# Variants of a minibinder against *Arachis* 2-oxo-4-hydroxy-4-carboxy-5-ureidoimidazoline decarboxylase

Target sequence: MQEASPFSSLEHGISFARDLWFNNSSIRAWLGAFSAHRHIGTAISRAPTELISDLCQFGAKYRKKFGFEFVTITDARHSHKIMEEVKARCENNLLVELEFAAREEFYFIERRLTKLWERLSQEEFQEETEDLGEIVPDSLEEELMPSNSSDEVFWTGDKATMRSYDLNKTPDENQIE

Starting binder: SIEARKKYLRGMLKYMYDLRKDLKESPVTDKDSEYRKRFYKKLKKEVPKDIKEFEEEYKALNQ

Backbone model:
């Protein structure tokens, strides 16, 4: 790539991250990243009472069928939309849903990169301060650099890889079998 | 522990076998997006490698 993209360091960073995520990250790294999310649980905690039972039911169905946590860019406060999303996605086969979850996860990566870029730009006006820690959240750094290589230690020591997928769900602890 | 590692490997192997089955049974057609075609190509390349790696590690743990 000879030219061009230097007009936007953010766009360069996003393009680089896209290639890393979709082409150079293993399926194992994908599964680890999906397991870090609590989108259904957060949606349940914010849901109107009449939706709680359905969200629990479809979240459990999803985890049992696919073995990883439901990933969506939809804000957790939009409980009806999240419920419709998880219901529809439960109908996907594993291959289709793996593709879908990988795309949803990249939206989080992109959002985190955008926030990092904005903080770095503000930092130039502000002096070098100790708030650098906020610029690099744990998960952003890990996902941006899947060089951790240990899909299974994606979140440290990782007996949580497939199992915390599914604390309660499924014979997917059976996924072990 | 060794038992925990074996359990993890069996789970990953099941996922990989299921993916291999879905790849075989799901048609990729010329109407699919380029993104989906690349995704299938990635999986067709990675799934056999992952299966081989996991099977070899699992066998080594059972010695």
């Amino acid at each position: 790539m000879q030219e061009a993209s230097p007009f936007s360091s953010l766009e360069h960073g996003i393009s680089f991250a896209r290639d890393l995520w979709f082409n150079n990250s293993s399926i194992r790294a994908w599964l680890g990243a999906f397991s870090a999310h609590r989108h259904i649980g957060t949606a349940i905690s914010r849901a109107p009472t009449e939706l709680i039972s359905d969200l629990c039911q479809f979240g459990a169905k999803y985890r049992k069928k696919f073995g990883f946590e439901f990933v969506t860019i939809t804000d957790a406060r939009h409980s009806h939309k999240i419920m419709e999303e998880v219901k529809a996605r439960c109908e996907n086969n594993l291959l289709v849903e793996l593709e879908f979850a990988a795309r949803e996860e990249f939206y989080f990566i992109e959002r985190r990169l955008t926030k990092l870029w904005e903080r770095l730009s503000q930092e130039e006006f502000q002096e070098e301060t100790e708030d650098l820690g906020e610029i690099v959240p744990d998960s952003l750094e890990e996902e941006l650099m899947p060089s951790n290589s240990s899909d299974e230690v994606f979140w440290t020591g990782d007996k949580a890889t497939m199992r915390s997928y599914d604390l309660n769900k499924t014979p997917d602890e059976n996924q072990i079998e | 522990s060794i038992e925990a590692r074996k359990k993890y490997l069996r789970g990953m192997l099941k996922y990989m076998y299921d993916l291999r089955k879905d790849l075989k049974e799901s048609p990729v057609t010329d109407k699919d997006s380029e993104y989906r075609k690349r995704f299938y190509k990635k999986l067709k390349k990675e799934v056999p490698k992952d299966i081989k790696e996991f099977e070899e590690e699992y066998k080594a743990l059972n010695q």

All structures and binding effects here were computed, not measured.

## Trial 1: Met12→Val and Glu53→Gln

The predicted effect of Met12→Val with Glu53→Gln was a decrease in binding. In the starting baseline, Met12 lay against target Arg28 and Leu31, and Glu53 formed a salt bridge with that arginine. The variant had no reliable pose, but a shorter hydrophobic side chain or the lost charge could each have contributed.

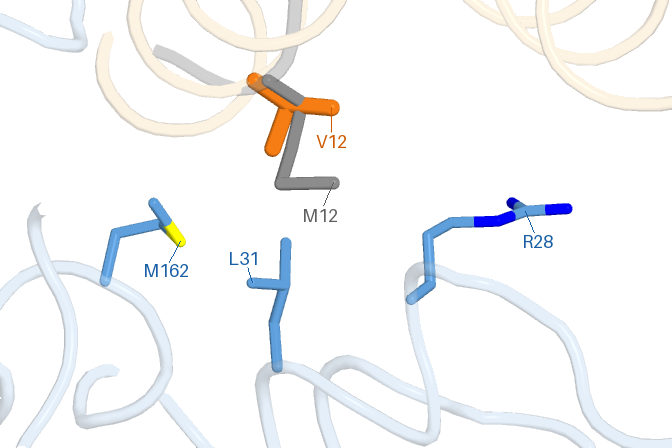
Met12→Val overlaid on the earlier pose, with the old side chain gray, the new one orange, and target Arg28, Leu31 and Met162 blue. The close-ups each come from a single predicted structure, whose polar contacts are dashed; some don't hold up in repeat predictions, and the text doesn't count them.

## Trial 2: Asp50→Trp

The Asp50→Trp variant's predicted affinity fell sharply. Asp50 had also paired with target Arg28. The variant could not be placed with confidence, though bulky, neutral tryptophan was probably a poor substitute for that carboxylate.

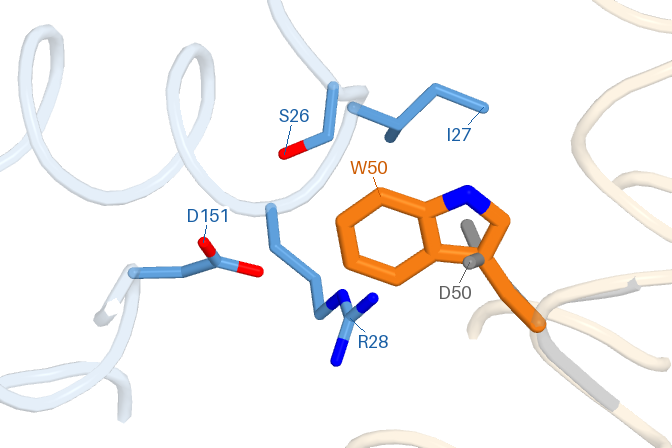
Asp50→Trp overlaid on the earlier pose, with target Ser26, Ile27 and Arg28.

## Trial 3: Arg10→His

Basically, Arg10→His left predicted binding about where it was. Neither side chain contacted the target consistently, which may explain the tolerance despite a shifted pose. The baseline kept Arg10.

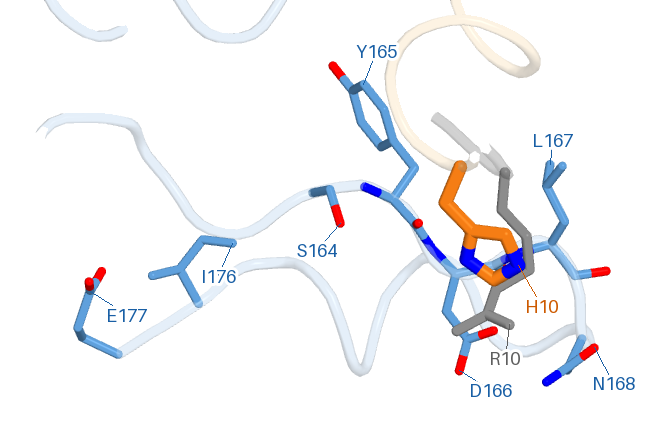
Arg10→His with target Ser164, Tyr165 and Asp166.

## Trial 4: Gly11→Lys and Ser26→Asn

For Gly11→Lys with Ser26→Asn, the computed result was stronger binding. Lys11 grazed target Gly67, where glycine had made no steady contact. In the binder's loop, Asn26 traded serine's hydrogen bond to target Asn93 for light contact with target Asn93 and Leu95. These contacts hardly explained the gain, although replacing glycine may have steadied the first helix, and binder Tyr15 now met target Phe68. Both changes entered the baseline.

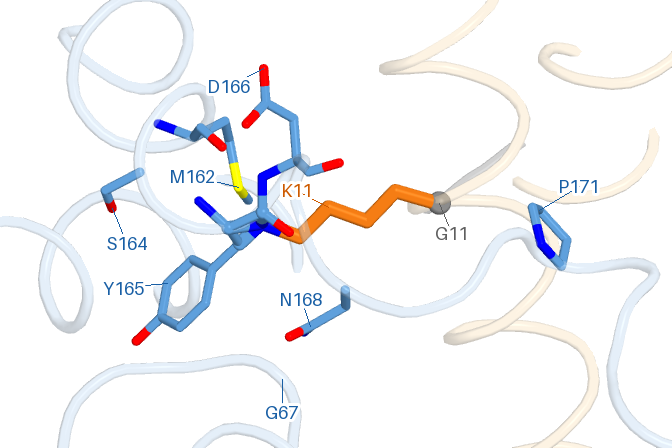
Gly11→Lys with target Gly67 and Tyr165, the old binder overlaid on the new pose.

## Trial 5: Tyr15→Phe and Phe39→Ile

With Tyr15→Phe and Phe39→Ile, modelled affinity rose greatly. Phe15 kept tyrosine's contacts with target Leu31, Phe68 and Leu94, lost Phe66, and added Ile27 and Leu98. Removing the hydroxyl plausibly let the ring settle into this hydrophobic pocket. On the second helix, Ile39 gave up target Trp30 and Leu98, kept Glu99 and gained Leu95. Neither change was tested alone, and both were carried forward.

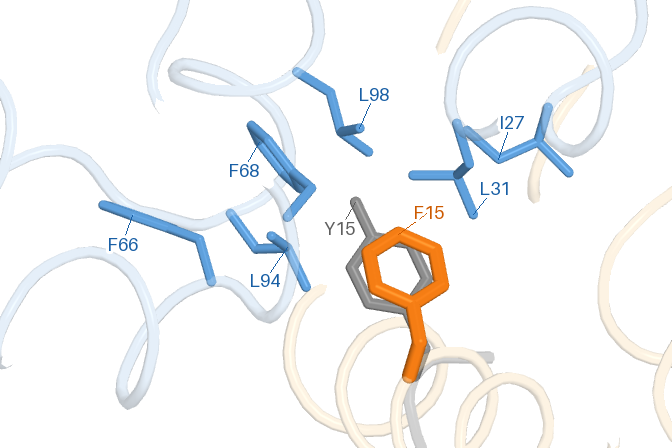
Tyr15→Phe with target Ile27, Leu31, Phe66, Phe68, Leu94 and Leu98.

## Trial 6: Phe15→Ser and Tyr35→Phe

Together, Phe15→Ser and Tyr35→Phe pushed predicted binding downward. Ser15 hydrogen-bonded to the backbone of target Gly67 but lost all the ring's packing, probably a poor exchange. Phe35 stayed against target Phe22 and Glu99 and added Trp30, while losing tyrosine's hydrogen bond to the Phe22 backbone.

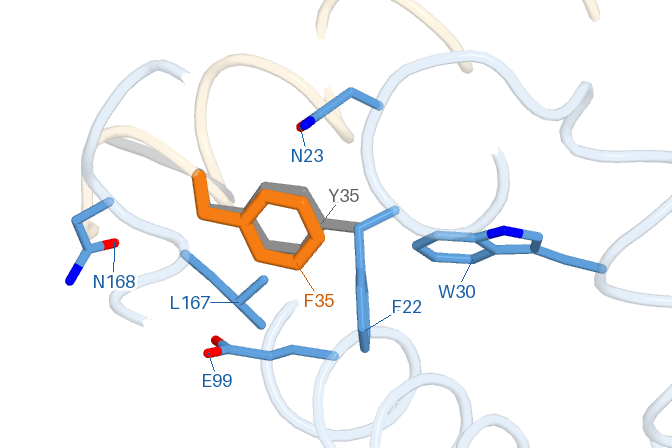
Tyr35→Phe with target Phe22, Trp30 and Glu99, the old binder overlaid on the new pose.

## Trial 7: Asp22→Glu and Tyr35→Phe

The prediction for Asp22→Glu with Tyr35→Phe was weaker binding. Binder Glu22 still touched target Asn93 and Leu94 but lacked aspartate's hydrogen bonds to the Leu94 and Leu95 backbone. Phe35 again lost the bond to target Phe22, so this trial alone could not assign the cost.

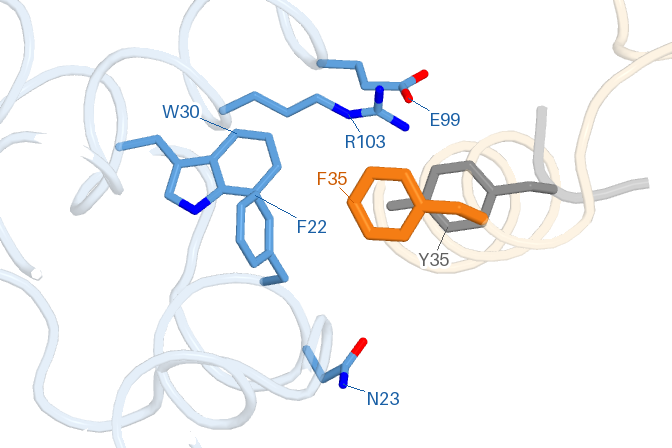
Tyr35→Phe with target Phe22, Glu99 and Arg103.

## Trial 8: Phe15→Leu and Phe54→Thr

The variant carrying Phe15→Leu and Phe54→Thr had much lower computed affinity. Leu15 reached only target Leu31 and Gly67, apparently underfilling the pocket. Thr54 replaced packing against target Arg28 with a hydrogen bond, and the shifted pose brought binder Arg5 near that like charge. A new salt bridge from binder Glu57 to the same arginine evidently did not compensate.

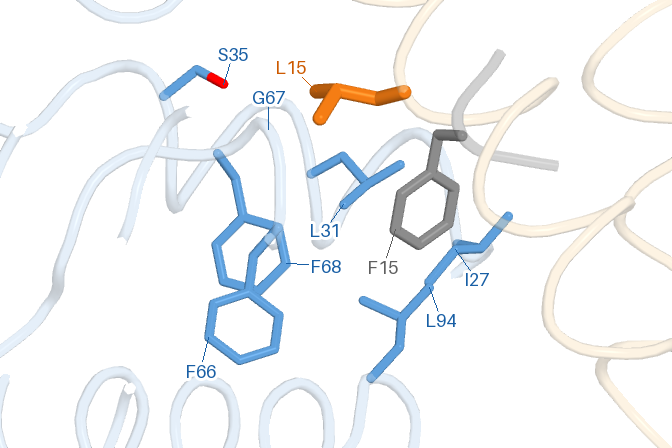
Phe15→Leu with target Ile27, Leu31, Gly67, Phe68 and Leu94.

## Trial 9: Leu19→Met and Glu46→Phe

In short, Leu19→Met with Glu46→Phe drove expected binding far down. Leu19 had rested against target Leu94 and Leu98, while Glu46 touched target Ser26 and hydrogen-bonded to the Ile27 backbone. No dependable pose emerged, but phenylalanine's side chain could not have supplied that bond.

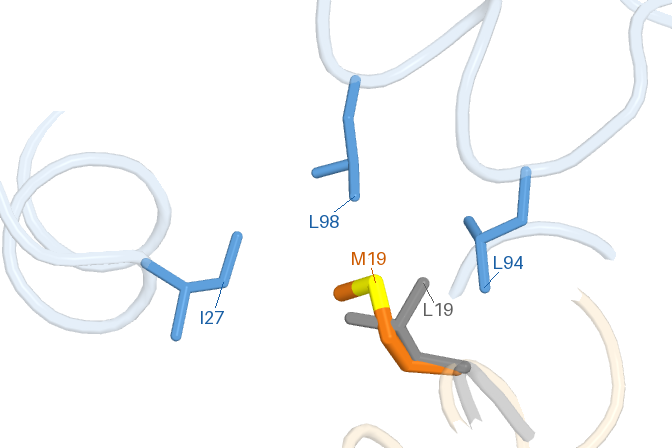
Leu19→Met overlaid on the earlier pose, with target Ile27, Leu94 and Leu98.

## Trial 10: Phe15→Ile and Glu46→Val

The modelled effect of Phe15→Ile with Glu46→Val was a large loss of binding. The pair removed both the pocket-filling ring and the carboxylate facing target Ile27. Either could have mattered, and the variant's pose was too uncertain to interpret.

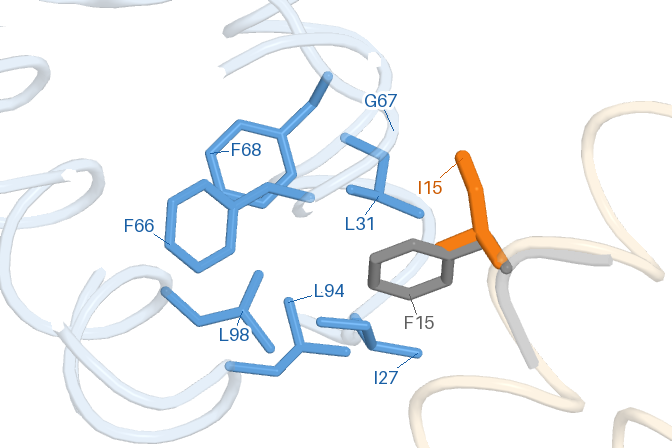
Phe15→Ile overlaid on the earlier pose, with target Ile27, Leu31, Phe68 and Leu94.

## Trial 11: Asn26→Tyr

The Asn26→Tyr variant's predicted affinity was roughly maintained. Both side chains leaned on target Asn93, suggesting that this loop position had room for a ring but little use for one. Asn26 stayed in the baseline.

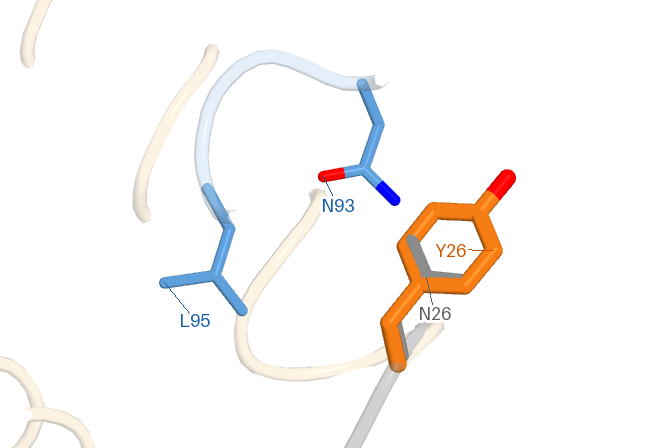
Asn26→Tyr with target Asn93 and Leu95, the old binder overlaid on the new pose.

## Trial 12: Asp22→Glu

On its own, Asp22→Glu sent computed binding steeply downward. The hydrogen bonds to the backbone of target Leu94 and Leu95 disappeared again, probably because the extra methylene misplaced the carboxylate. Since trial 7 had fallen less, Tyr35→Phe was not needed to explain that earlier loss.

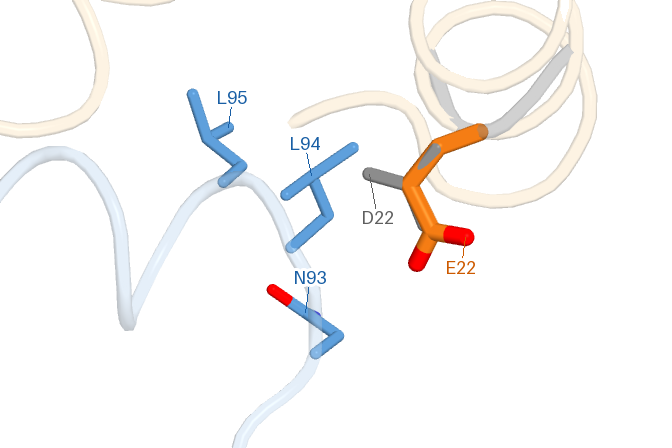
Asp22→Glu with target Asn93, Leu94 and Leu95, the old binder overlaid on the new pose.

## Trial 13: Lys42→Ser

For Lys42→Ser, the prediction was an increase in binding. Lysine had hydrogen-bonded to the backbone of target Ser25, whereas serine made no lasting contact, so the local contacts did not explain the gain. The shifted pose, which brought binder Met16 against target Ile27, may have helped. Ser42 joined the baseline.

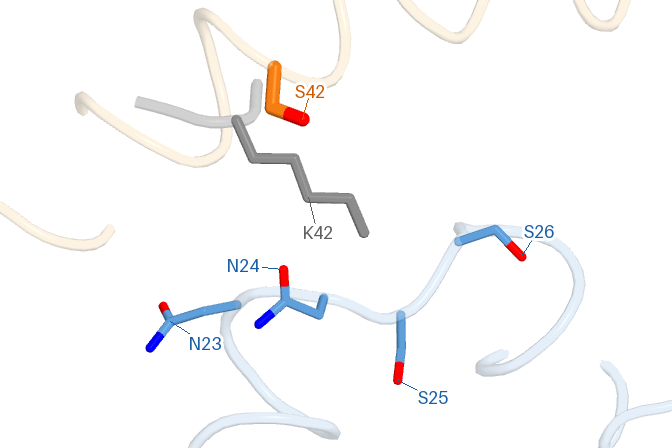
Lys42→Ser with target Asn23, Asn24, Ser25 and Ser26.

## Trial 14: Arg36→Ile and Ile39→Trp

With Arg36→Ile and Ile39→Trp, expected affinity dropped heavily. Arg36 had lain along target Leu95 and Val96 and formed a salt bridge with Glu99, whereas Ile36 merely touched that glutamate. Trp39 kept isoleucine's contact with target Leu95 and added Trp30, Leu98 and Glu99. The extra packing may have failed to repay the lost charge pair, or the ring may have crowded the site.

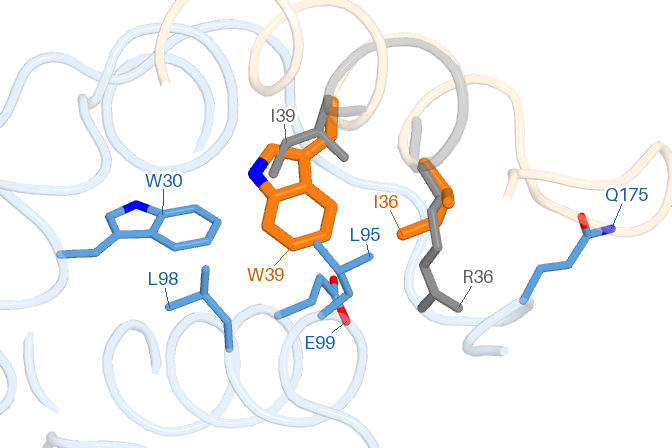
Arg36→Ile and Ile39→Trp with target Trp30, Leu95, Leu98 and Glu99, the old binder overlaid on the new pose.

## Trial 15: Leu19→Val

Basically, Leu19→Val pushed modelled binding far lower. Leucine had spanned target Leu94 and Leu98, while valine reached only Leu94. Its shorter reach, and perhaps its weaker helix preference, likely accounted for the drop.

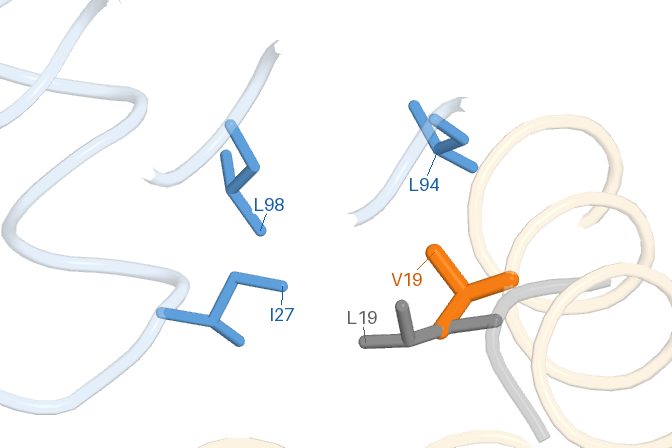
Leu19→Val with target Ile27, Leu94 and Leu98.

## Trial 16: Tyr8→Phe and Arg36→Met

The computed effect of Tyr8→Phe with Arg36→Met was reduced binding. Phe8 lost tyrosine's faint contact with target Tyr165. Met36 touched target Leu95 and Glu99 but could not form arginine's salt bridge. That loss, shared with trial 14, was the likelier cause, though neither trial isolated it.

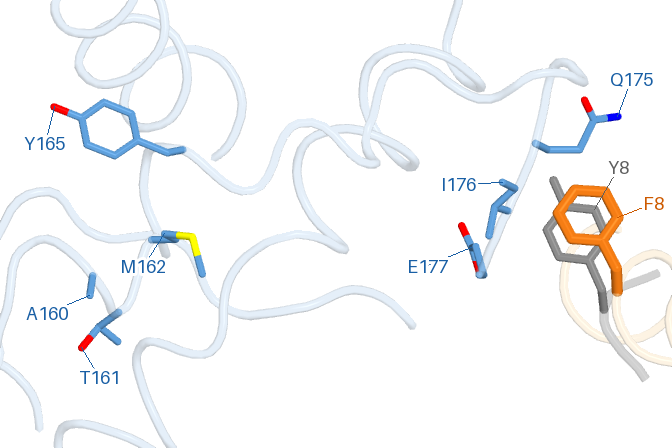
Tyr8→Phe with target Met162 and Tyr165.

## The resulting design and what the target wants

The best design came from trial 13: SIEARKKYLRKMLKFMYDLRKDLKENPVTDKDSEYRKRIYKSLKKEVPKDIKEFEEEYKALNQ

It carried Gly11→Lys, Tyr15→Phe, Ser26→Asn, Phe39→Ile and Lys42→Ser, and was predicted to bind far better than the start, with a confidently modelled interface.

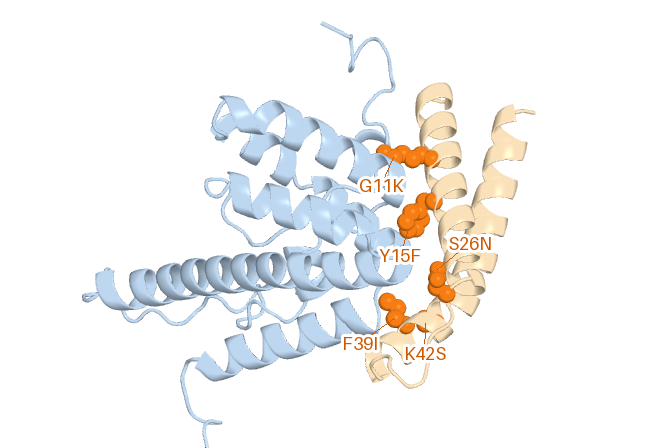
The whole final complex, with the target pale blue, the binder pale orange, and side chains that differ from the start as orange spheres.

On the binder's first helix, the predictions favored Phe15 in the pocket formed by target Ile27, Leu31, Phe68, Leu94 and Leu98. They also favored Leu19, long enough to span target Leu94 and Leu98, and the short carboxylate of Asp22 against the target's Leu94 and Leu95 backbone. Those last two preferences were the clearest, because single changes exposed them.

On the second helix, the favored design had Arg36 paired with target Glu99, a modest hydrophobic residue at 39 against target Leu95, and Glu46 bonded to the backbone of target Ile27. Near target Arg28 it kept Glu53 and Phe54, along with Asp50, which had formed a salt bridge there at the start. Most of this evidence came from paired changes. Serine was preferred to lysine at binder position 42, while positions 10 and 26 tolerated the replacements tried.

The predictions argued against giving up the ring at binder position 15, shortening 19, lengthening 22, or replacing the charged residues at 36, 46 and 50 with hydrophobic ones.